The target is a HEAT repeat domain-containing protein from Enterobacterales. The site is a surface of neighbouring helices and adjoining loops, approached here by an antibody Fv. All structures and binding changes come from computational modelling, not measurement.

Target sequence: MSTTAISRLVDLTRDTNNDVKTAAIYALGESGYKTTATISRLTDLTRDINNDVKIAAIKALGRILRPDTATH

Starting Fv: VH: QVQLVQSGAEVKKPGASVKVSCKASGYTSDSYLMNWMRQAPGQGLEWMGWILVLLRVAKYADKFQGRVTFTLDTSISTAYMELSRLRSDDTAVYYCARLELETLAGLQYWGQGTLVTVSS VL: DVVMTQSPLSLPVTLGQPASISCRSSQSLLDVDGDNLLHWYLQKPGQSPQLLIYKASNRASGVPDRFSGSGSGTDFTLKISRVEAEDVGVYYCMQTFVLPFTFGQGTKLEIK

A model of the two together, with the target as the first chain:
């Protein structure tokens, strides 16, 4: 995934619509983009007041921080 | 103000383990990476890894993978670094330092360092 | 791994004169938020490192304004406009963009 696409996804995690935020968070988790900035952003989102956003952020962090084991 | 106070100097024999503590005082959040570095006498700084406090997930530099373990006791605001199977070239000053995830503004808070001497 | 290369490694300076230290990374340190995750530290003799500059150009709290940082991407510079005796020590650049975090070799600043 390009740096431009990652930057767009990070911007979308700030969208006021929680469905858009949640979709962007899952996409970041799938991207495997594990720079310090991405870890920082996802960690902040684990504190979102919306539970779907919180759950998405926790799952995305877990995916990014797991050892690289290609099973899918 | 956050202060990081490390445990005292240690003298160890080859093959032993050492556990260094790093206690935070002052107000702290849990949105940080606790980093561990070392510095051999007369040498530069070397990053050993970090632990993400929120999730208790550690990442280690490849050189130390399998010999180092980072842990936390949040009840006393203390992080630990344990290095096993010590060799003479593990002689160094070991530092803890925090990277605040909210700002990513570098390692603002450093411990005072812990000298670990490994000699026969 | 991102290699951080400092130059010079030894920097003798006359008191009151400017000093400049270069740090070059083997890949861009510019993150998706537009920040360069490159930081400068001073380790004075017998002390822990202390943060001088974060994110390439921001002075840490309490750091005199004679210290400035510049650069983006792969090329970074720390400048001291007028060197004072208390500036003696080893200067390190460090990247926190990707794992493993890495330091430059250090630049030893001395008064000649």
């Amino acid at each position: 995934m390009s740096t431009t696409a990652i930057s767009r996804l990070v911007d979308l995690t700030r969208d006021t619509n929680n469905d858009v935020k949640t979709a962007a968070i899952y996409a970041l988790g799938e991207s495997g983009y594990k720079t310090t900035a991405t870890i920082s952003r996802l960690t902040d989102l684990t504190r979102d007041i919306n539970n779907d956003v919180k759950i998405a952020a926790i799952k995305a962090l877990g995916r990014i921080l797991r050892p690289d084991t290609a099973t899918h | 103000q956050v202060q990081l106070v490390q445990s005292g100097a240690e003298v160890k024999k080859p093959g032993a383990s050492v556990k260094v503590s790093c206690k935070a005082s002052g107000y702290t959040s849990d949105s940080y990476l606790m980093n561990w570095m070392r510095q051999a006498p007369g040498q530069g700084l070397e990053w050993m890894g970090w632990i993400l406090v929120l999730l208790r997930v550690a990442k280690y530099a490849d050189k130390f993978q399998g010999r180092v373990t980072f842990t936390l006791d949040t009840s006393i605001s203390t992080a630990y670094m344990e290095l096993s199977r010590l060799r003479s070239d593990d002689t160094a000053v070991y530092y803890c330092a925090r990277l605040e995830l909210e700002t990513l503004a570098g390692l603002q808070y450093w411990g005072q360092g812990t000298l670990v001497t490994v000699s026969s | 791994d991102v290699v951080m290369t400092q130059s010079p490694l030894s920097l003798p300076v006359t008191l009151g004169q400017p000093a400049s230290i270069s740090c070059r990374s083997s890949q861009s340190l510019l993150d998706v938020d537009g920040d360069n995750l490159l930081h400068w530290y001073l380790q004075k003799p017998g002390q822990s490192p202390q943060l001088l500059i974060y994110k390439a150009s921001n002075r840490a709290s309490g750091v005199p304004d004679r210290f400035s940082g510049s650069g983006s991407g792969t090329d970074f510079t720390l400048k001291i406009s007028r060197v004072e005796a208390e500036d003696v020590g080893v200067y390190y650049c460090m990247q926190t963009f990707v794992l493993p975090f890495t330091f430059g070799q250090g630049t030893k600043l001395e008064i000649k």

H: and L: mark heavy- and light-chain residues, numbered sequentially along each chain; target residues have no prefix. Initially, the heavy chain covers I39, S40, T43, L61 and L65 and reaches R47. The light chain meets T35 and T36 and extends to S7, R14 and Y33. Each step starts from the parent, the best design so far.

Step 1 combines H:L54M, H:L101T and H:L104N. H:L54 grazes T43 and T46, H:L101 lies against S40 and T43 with a backbone hydrogen bond to S40, and H:L104 covers T36 and S40. Predicted affinity decreases, and the parent stays. No reliable pose emerges, but making both CDR-H3 leucines polar plausibly costs nonpolar packing.

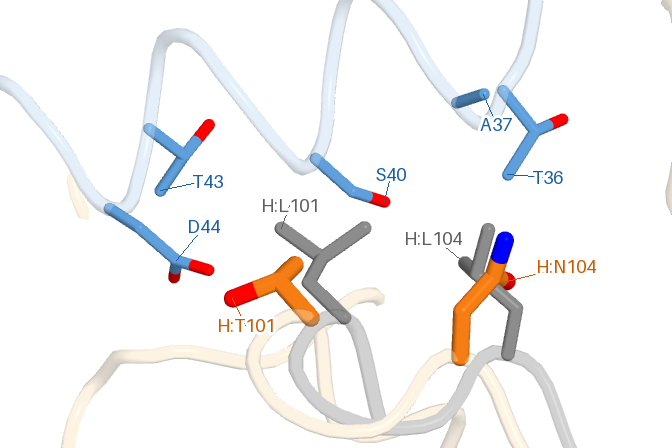
H:L101T and H:L104N near T36, S40 and T43, with old side chains gray, new ones orange and target residues blue. These views use one predicted model apiece and draw its polar contacts as dashes; the description keeps to bonds found in a majority of the models.

Step 2, H:E102P, replaces a CDR-H3 glutamate that has no persistent target contact. Predicted affinity increases, and this becomes the parent. Proline only brushes S40, and the H:L101 backbone bond to S40 is lost, so contacts hardly explain the gain. Proline may stiffen the loop, or removing a negative charge near D44 may help.

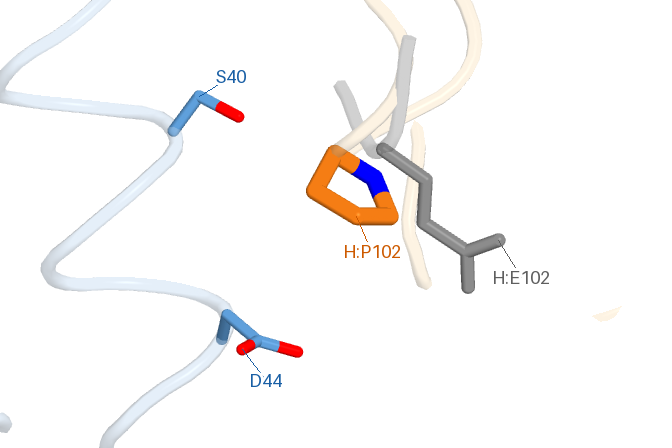
H:E102P beside S40 and D44.

Step 3 brings L:L37F, L:P100L and L:F101Y. L:L37 skims T36 and A37, L:P100 has no lasting contact, and L:F101 rests on T36. The variant is expected to be a much stronger binder, and all three changes carry forward. L:Y101 hydrogen-bonds to T36 and L:F37 sits against A37, while L:L100 still makes no steady contact. The heavy chain gains packing on I39, T46 and L65, though some light-chain contacts go. Pairing the tyrosine hydroxyl with a threonine is an attractive explanation, but this step cannot apportion credit.

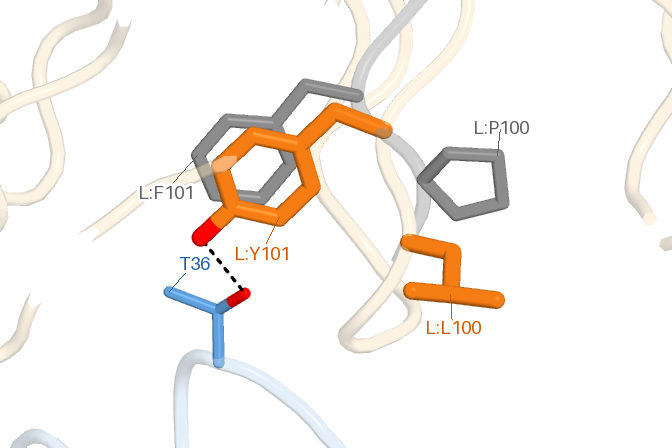
L:F101Y and L:P100L with T36.

Step 4 is L:F97M, at a CDR-L3 phenylalanine that leans on T35 and shares a backbone-to-backbone hydrogen bond with T36. Predicted affinity decreases, so phenylalanine stays. Methionine keeps the bond but loses T35, and the heavy chain's new packing disappears. A rigid ring may seat this loop better than a flexible chain.

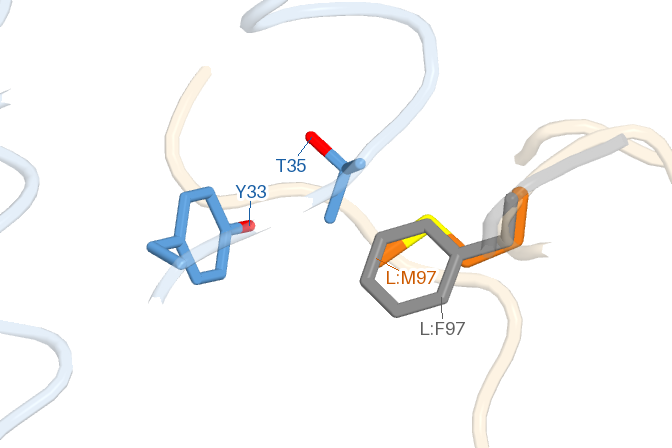
L:F97M beside Y33 and T35.

In step 5, H:L52F enlarges a CDR-H2 leucine just within reach of I39, T43 and L65. Predicted affinity is essentially unchanged, and the parent is kept. The ring engages all three, but H:W50 loses L65 and H:L54 loses T46, so gains and losses probably cancel.

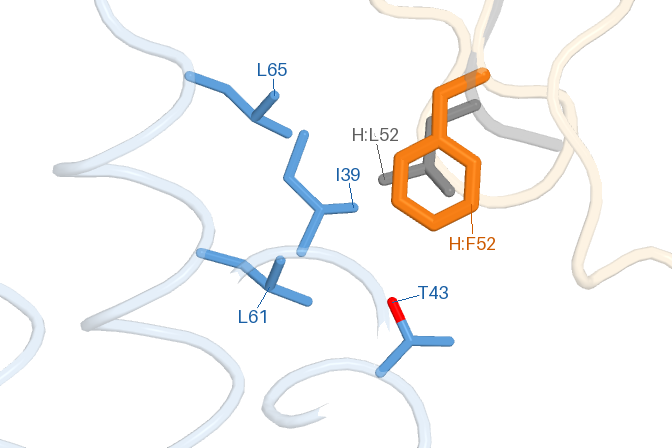
H:L52F among I39, T43, L61 and L65.

Step 6 joins H:S31Y, H:L104G and L:T96Q. H:S31 hydrogen-bonds to R47, H:L104 covers T36, A37 and S40, and the L:T96 backbone bonds to T36. This design is expected to be a weaker binder and is dropped. L:Q96 keeps its bond and H:Y31 lies on T43 and R47, but the serine's bond and the salt bridge from H:D30 to R47 vanish. Glycine retains only a glancing contact with S40. The lost polar contacts or the missing leucine could be responsible.

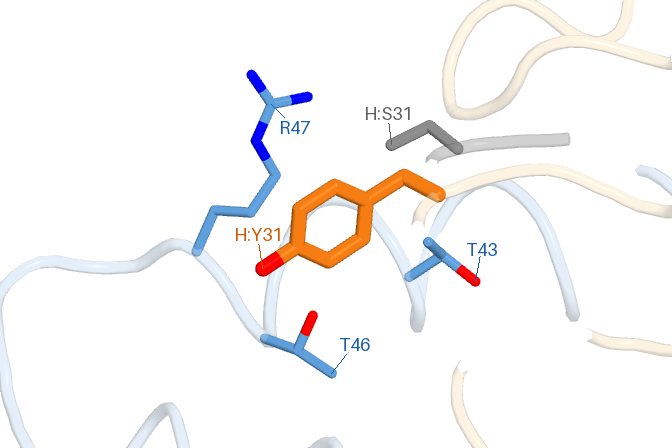
H:S31Y near T43, T46 and R47.

Step 7 makes H:V57F, H:L101N and H:L104H. The valine touches L65, and the leucines together cover T36, A37, I39, S40 and T43. Predicted affinity decreases sharply, and none is retained. H:F57 still meets L65, though H:W50 and H:K59 let go of it. H:N101 and H:H104 both hydrogen-bond to S40, and the histidine also to the T36 backbone. Those bonds may not repay the cost of burying polar groups, although the disruption around L65 could matter too.

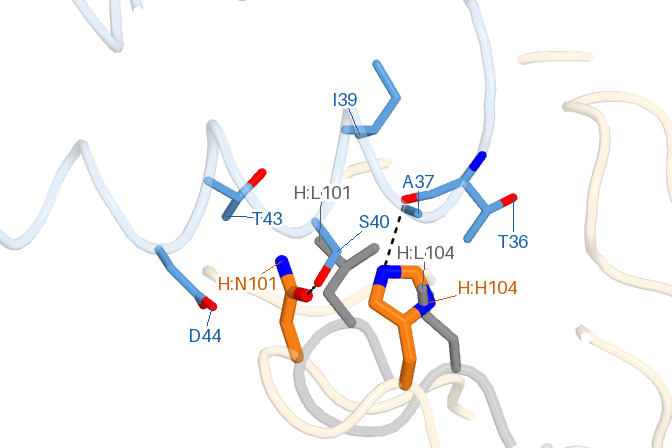
H:L101N and H:L104H against T36, I39, S40 and T43.

Step 8, H:D30N, neutralizes the CDR-H1 aspartate that forms a salt bridge with R47. Predicted affinity holds level, and the parent stands. Asparagine scarcely reaches R47, suggesting that the bridge contributes little, perhaps because water competes for both charges.

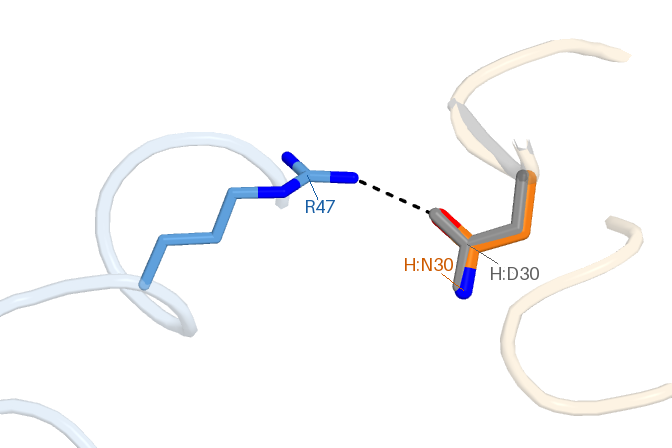
H:D30N beside R47.

Step 9 is L:Y101L, replacing the tyrosine hydrogen-bonded to T36. A much weaker binder is predicted, so tyrosine remains. The complex cannot be placed with confidence. This single change shows that the position matters in the model, but leucine removes ring and hydroxyl together, and either could be what is missed.

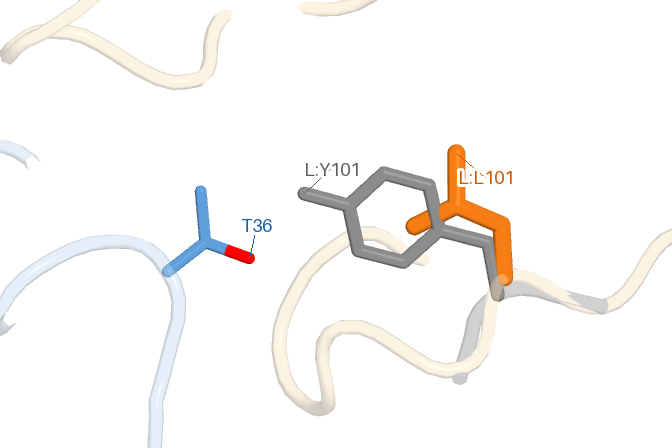
L:Y101L laid onto the parent's pose, beside T36.

In step 10, H:L55W replaces a CDR-H2 leucine resting on L61. There is no appreciable shift in predicted affinity, and leucine stays. Tryptophan spans T46, I58 and L61, but other heavy-chain contacts with I39, T46 and L65 lapse. The extra bulk seems merely to redistribute packing.

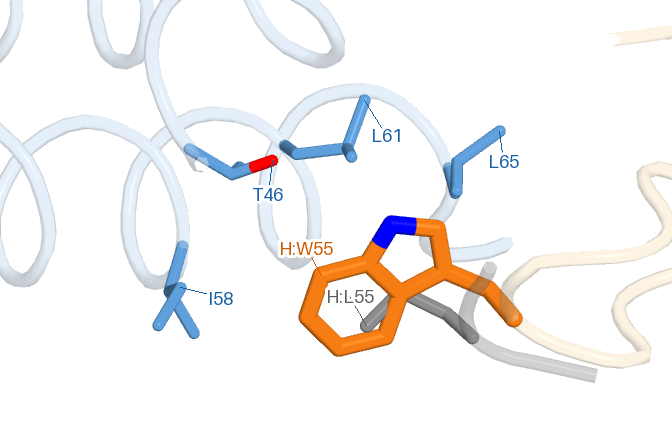
H:L55W among T46, I58, L61 and L65.

Step 11, L:F97L, returns to the phenylalanine on T35 whose backbone pairs with T36. Predicted affinity decreases, and the change is discarded. Leucine preserves both contacts and adds a backbone bond to T36, yet the heavy chain loses the same packing as with methionine. Both results suggest that the ring helps position the wider interface.

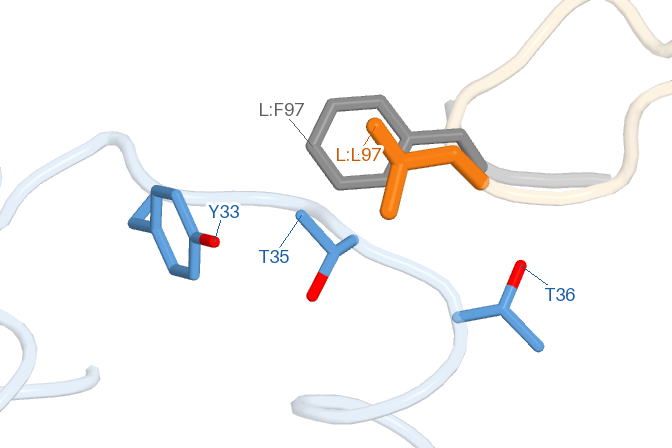
L:F97L near Y33, T35 and T36.

Step 12 makes H:L54P, where leucine lies against T46. The variant is expected to bind about as well as the parent, which is kept. Proline only skirts T43 and R47, and H:L101 loses I39, so the T46 contact appears dispensable.

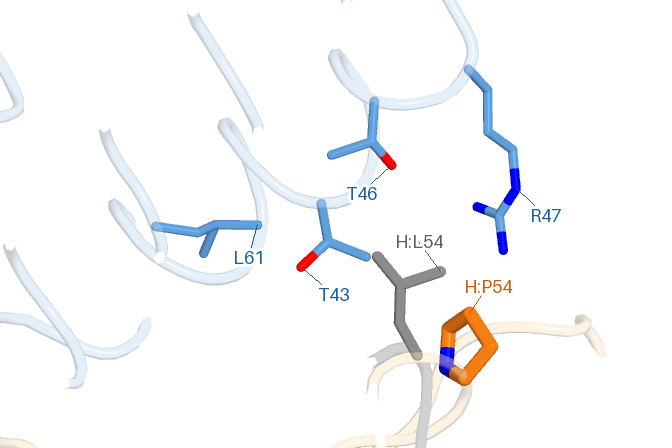
H:L54P near T43, T46 and R47.

Step 13 is H:V57Y, at the valine touching L65. Predicted affinity barely moves, and valine remains. Tyrosine packs against L65 and hydrogen-bonds to its backbone, while H:K59 loses both those roles and H:W50 also leaves L65. One set of contacts apparently substitutes for another.

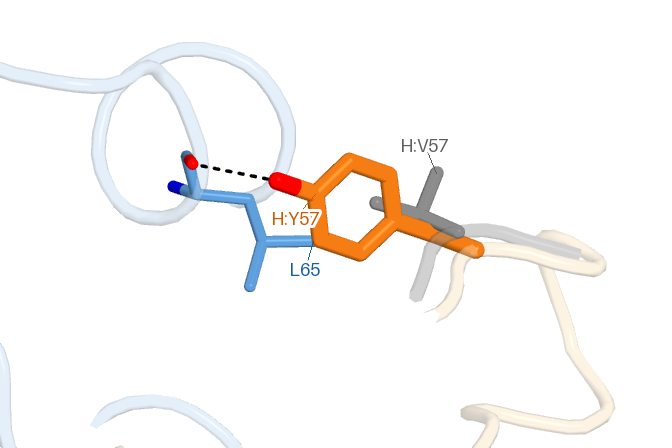
H:V57Y beside L65.

Step 14 combines H:L54Q, H:K59W and L:D31I. In the parent, H:L54 meets T46, H:K59 lies along L65 and bonds to its backbone, and L:D31 hydrogen-bonds to Y33. The result is expected to be a weaker binder and is set aside. Glutamine bonds to T46 and the T43 backbone, but tryptophan keeps only the L65 packing, and isoleucine merely grazes S7. H:S31 also loses R47, and H:L55 loses L61. These scattered losses probably outweigh the new bonds.

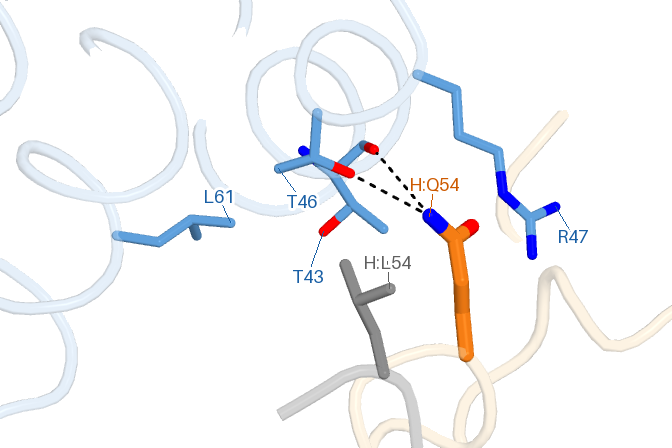
H:L54Q with T43, T46, R47 and L61.

Step 15 introduces H:L54A, L:V32P and L:V98D. H:L54 contacts T46; L:V32 nestles among T3, I6, S7 and Y33, its backbone bonding to Y33; L:V98 brushes K34 and T36. Predicted affinity decreases, leaving the parent in place. Alanine hardly reaches R47, and L:D98 gains a backbone bond to T36. Proline keeps only the packing on S7 and Y33, and the CDR-L1 hydrogen bonds to Y33 disappear. Since H:L54 tolerates proline, the light-chain changes look the likelier cause, though neither is isolated.

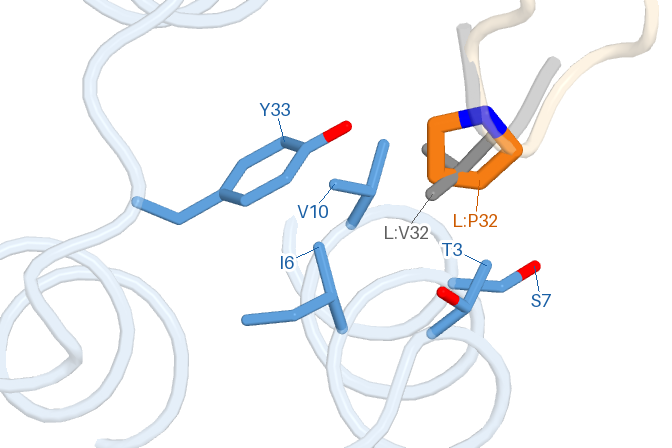
L:V32P among T3, I6, S7 and Y33.

Step 16 makes H:S31E, L:D31R and L:L99E. H:S31 bonds to R47, L:D31 bonds to Y33, and L:L99 fits against K34, T35 and I39. Predicted affinity decreases greatly, and the parent is retained. Without a trustworthy pose, reasons are tentative: glutamate may bury a charge beside I39, and arginine may be repelled by R14.

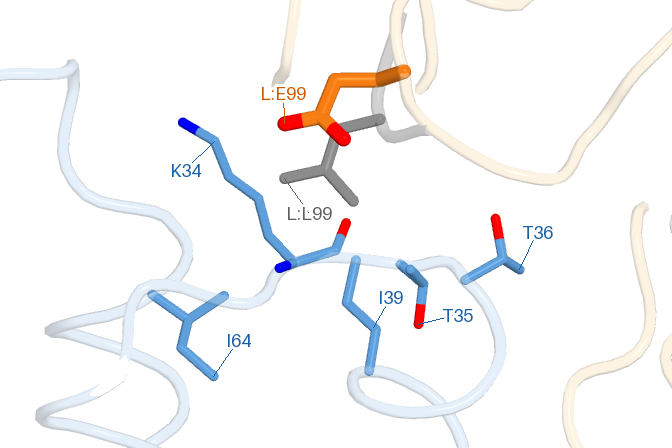
L:L99E near K34, T35, I39 and I64.

The best design overall is the one from step 3, carrying H:E102P, L:L37F, L:P100L and L:F101Y. It is expected to be a much stronger binder than the start, and its interface is confidently modelled.

Final Fv: VH: QVQLVQSGAEVKKPGASVKVSCKASGYTSDSYLMNWMRQAPGQGLEWMGWILVLLRVAKYADKFQGRVTFTLDTSISTAYMELSRLRSDDTAVYYCARLELPTLAGLQYWGQGTLVTVSS VL: DVVMTQSPLSLPVTLGQPASISCRSSQSLLDVDGDNFLHWYLQKPGQSPQLLIYKASNRASGVPDRFSGSGSGTDFTLKISRVEAEDVGVYYCMQTFVLLYTFGQGTKLEIK

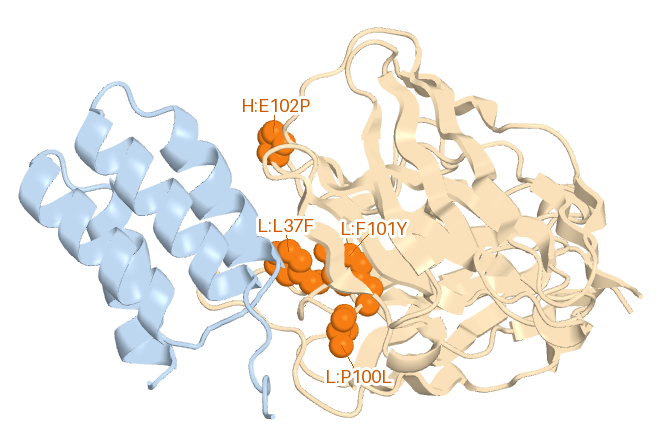
The final complex, with the target pale blue, the binder pale orange and side chains that differ from the start as orange spheres.

The predictions favor a binder anchored around T35, T36 and A37, with tyrosine at L:101 bonding to T36 and phenylalanine at L:97 against T35. L:F37 and L:L100 belong to the favored combination, though their separate worth is unknown. In CDR-H3, the model prefers proline at H:102. Leucines at H:101, H:104 and L:99 cover the stretch from K34 to T43, while L:D31 and L:V32 hold Y33; the case for keeping these rests on combined changes.

The CDR-H2 contacts with T46, L61 and L65 are more tolerant, but larger aromatics there bring no predicted gain, and the salt bridge to R47 appears optional. The predictions argue against aliphatic replacements for the CDR-L3 aromatics and, less directly, against polar, charged or tiny residues in place of the central leucines. An added hydrogen bond or ring offers little when it displaces contacts already there.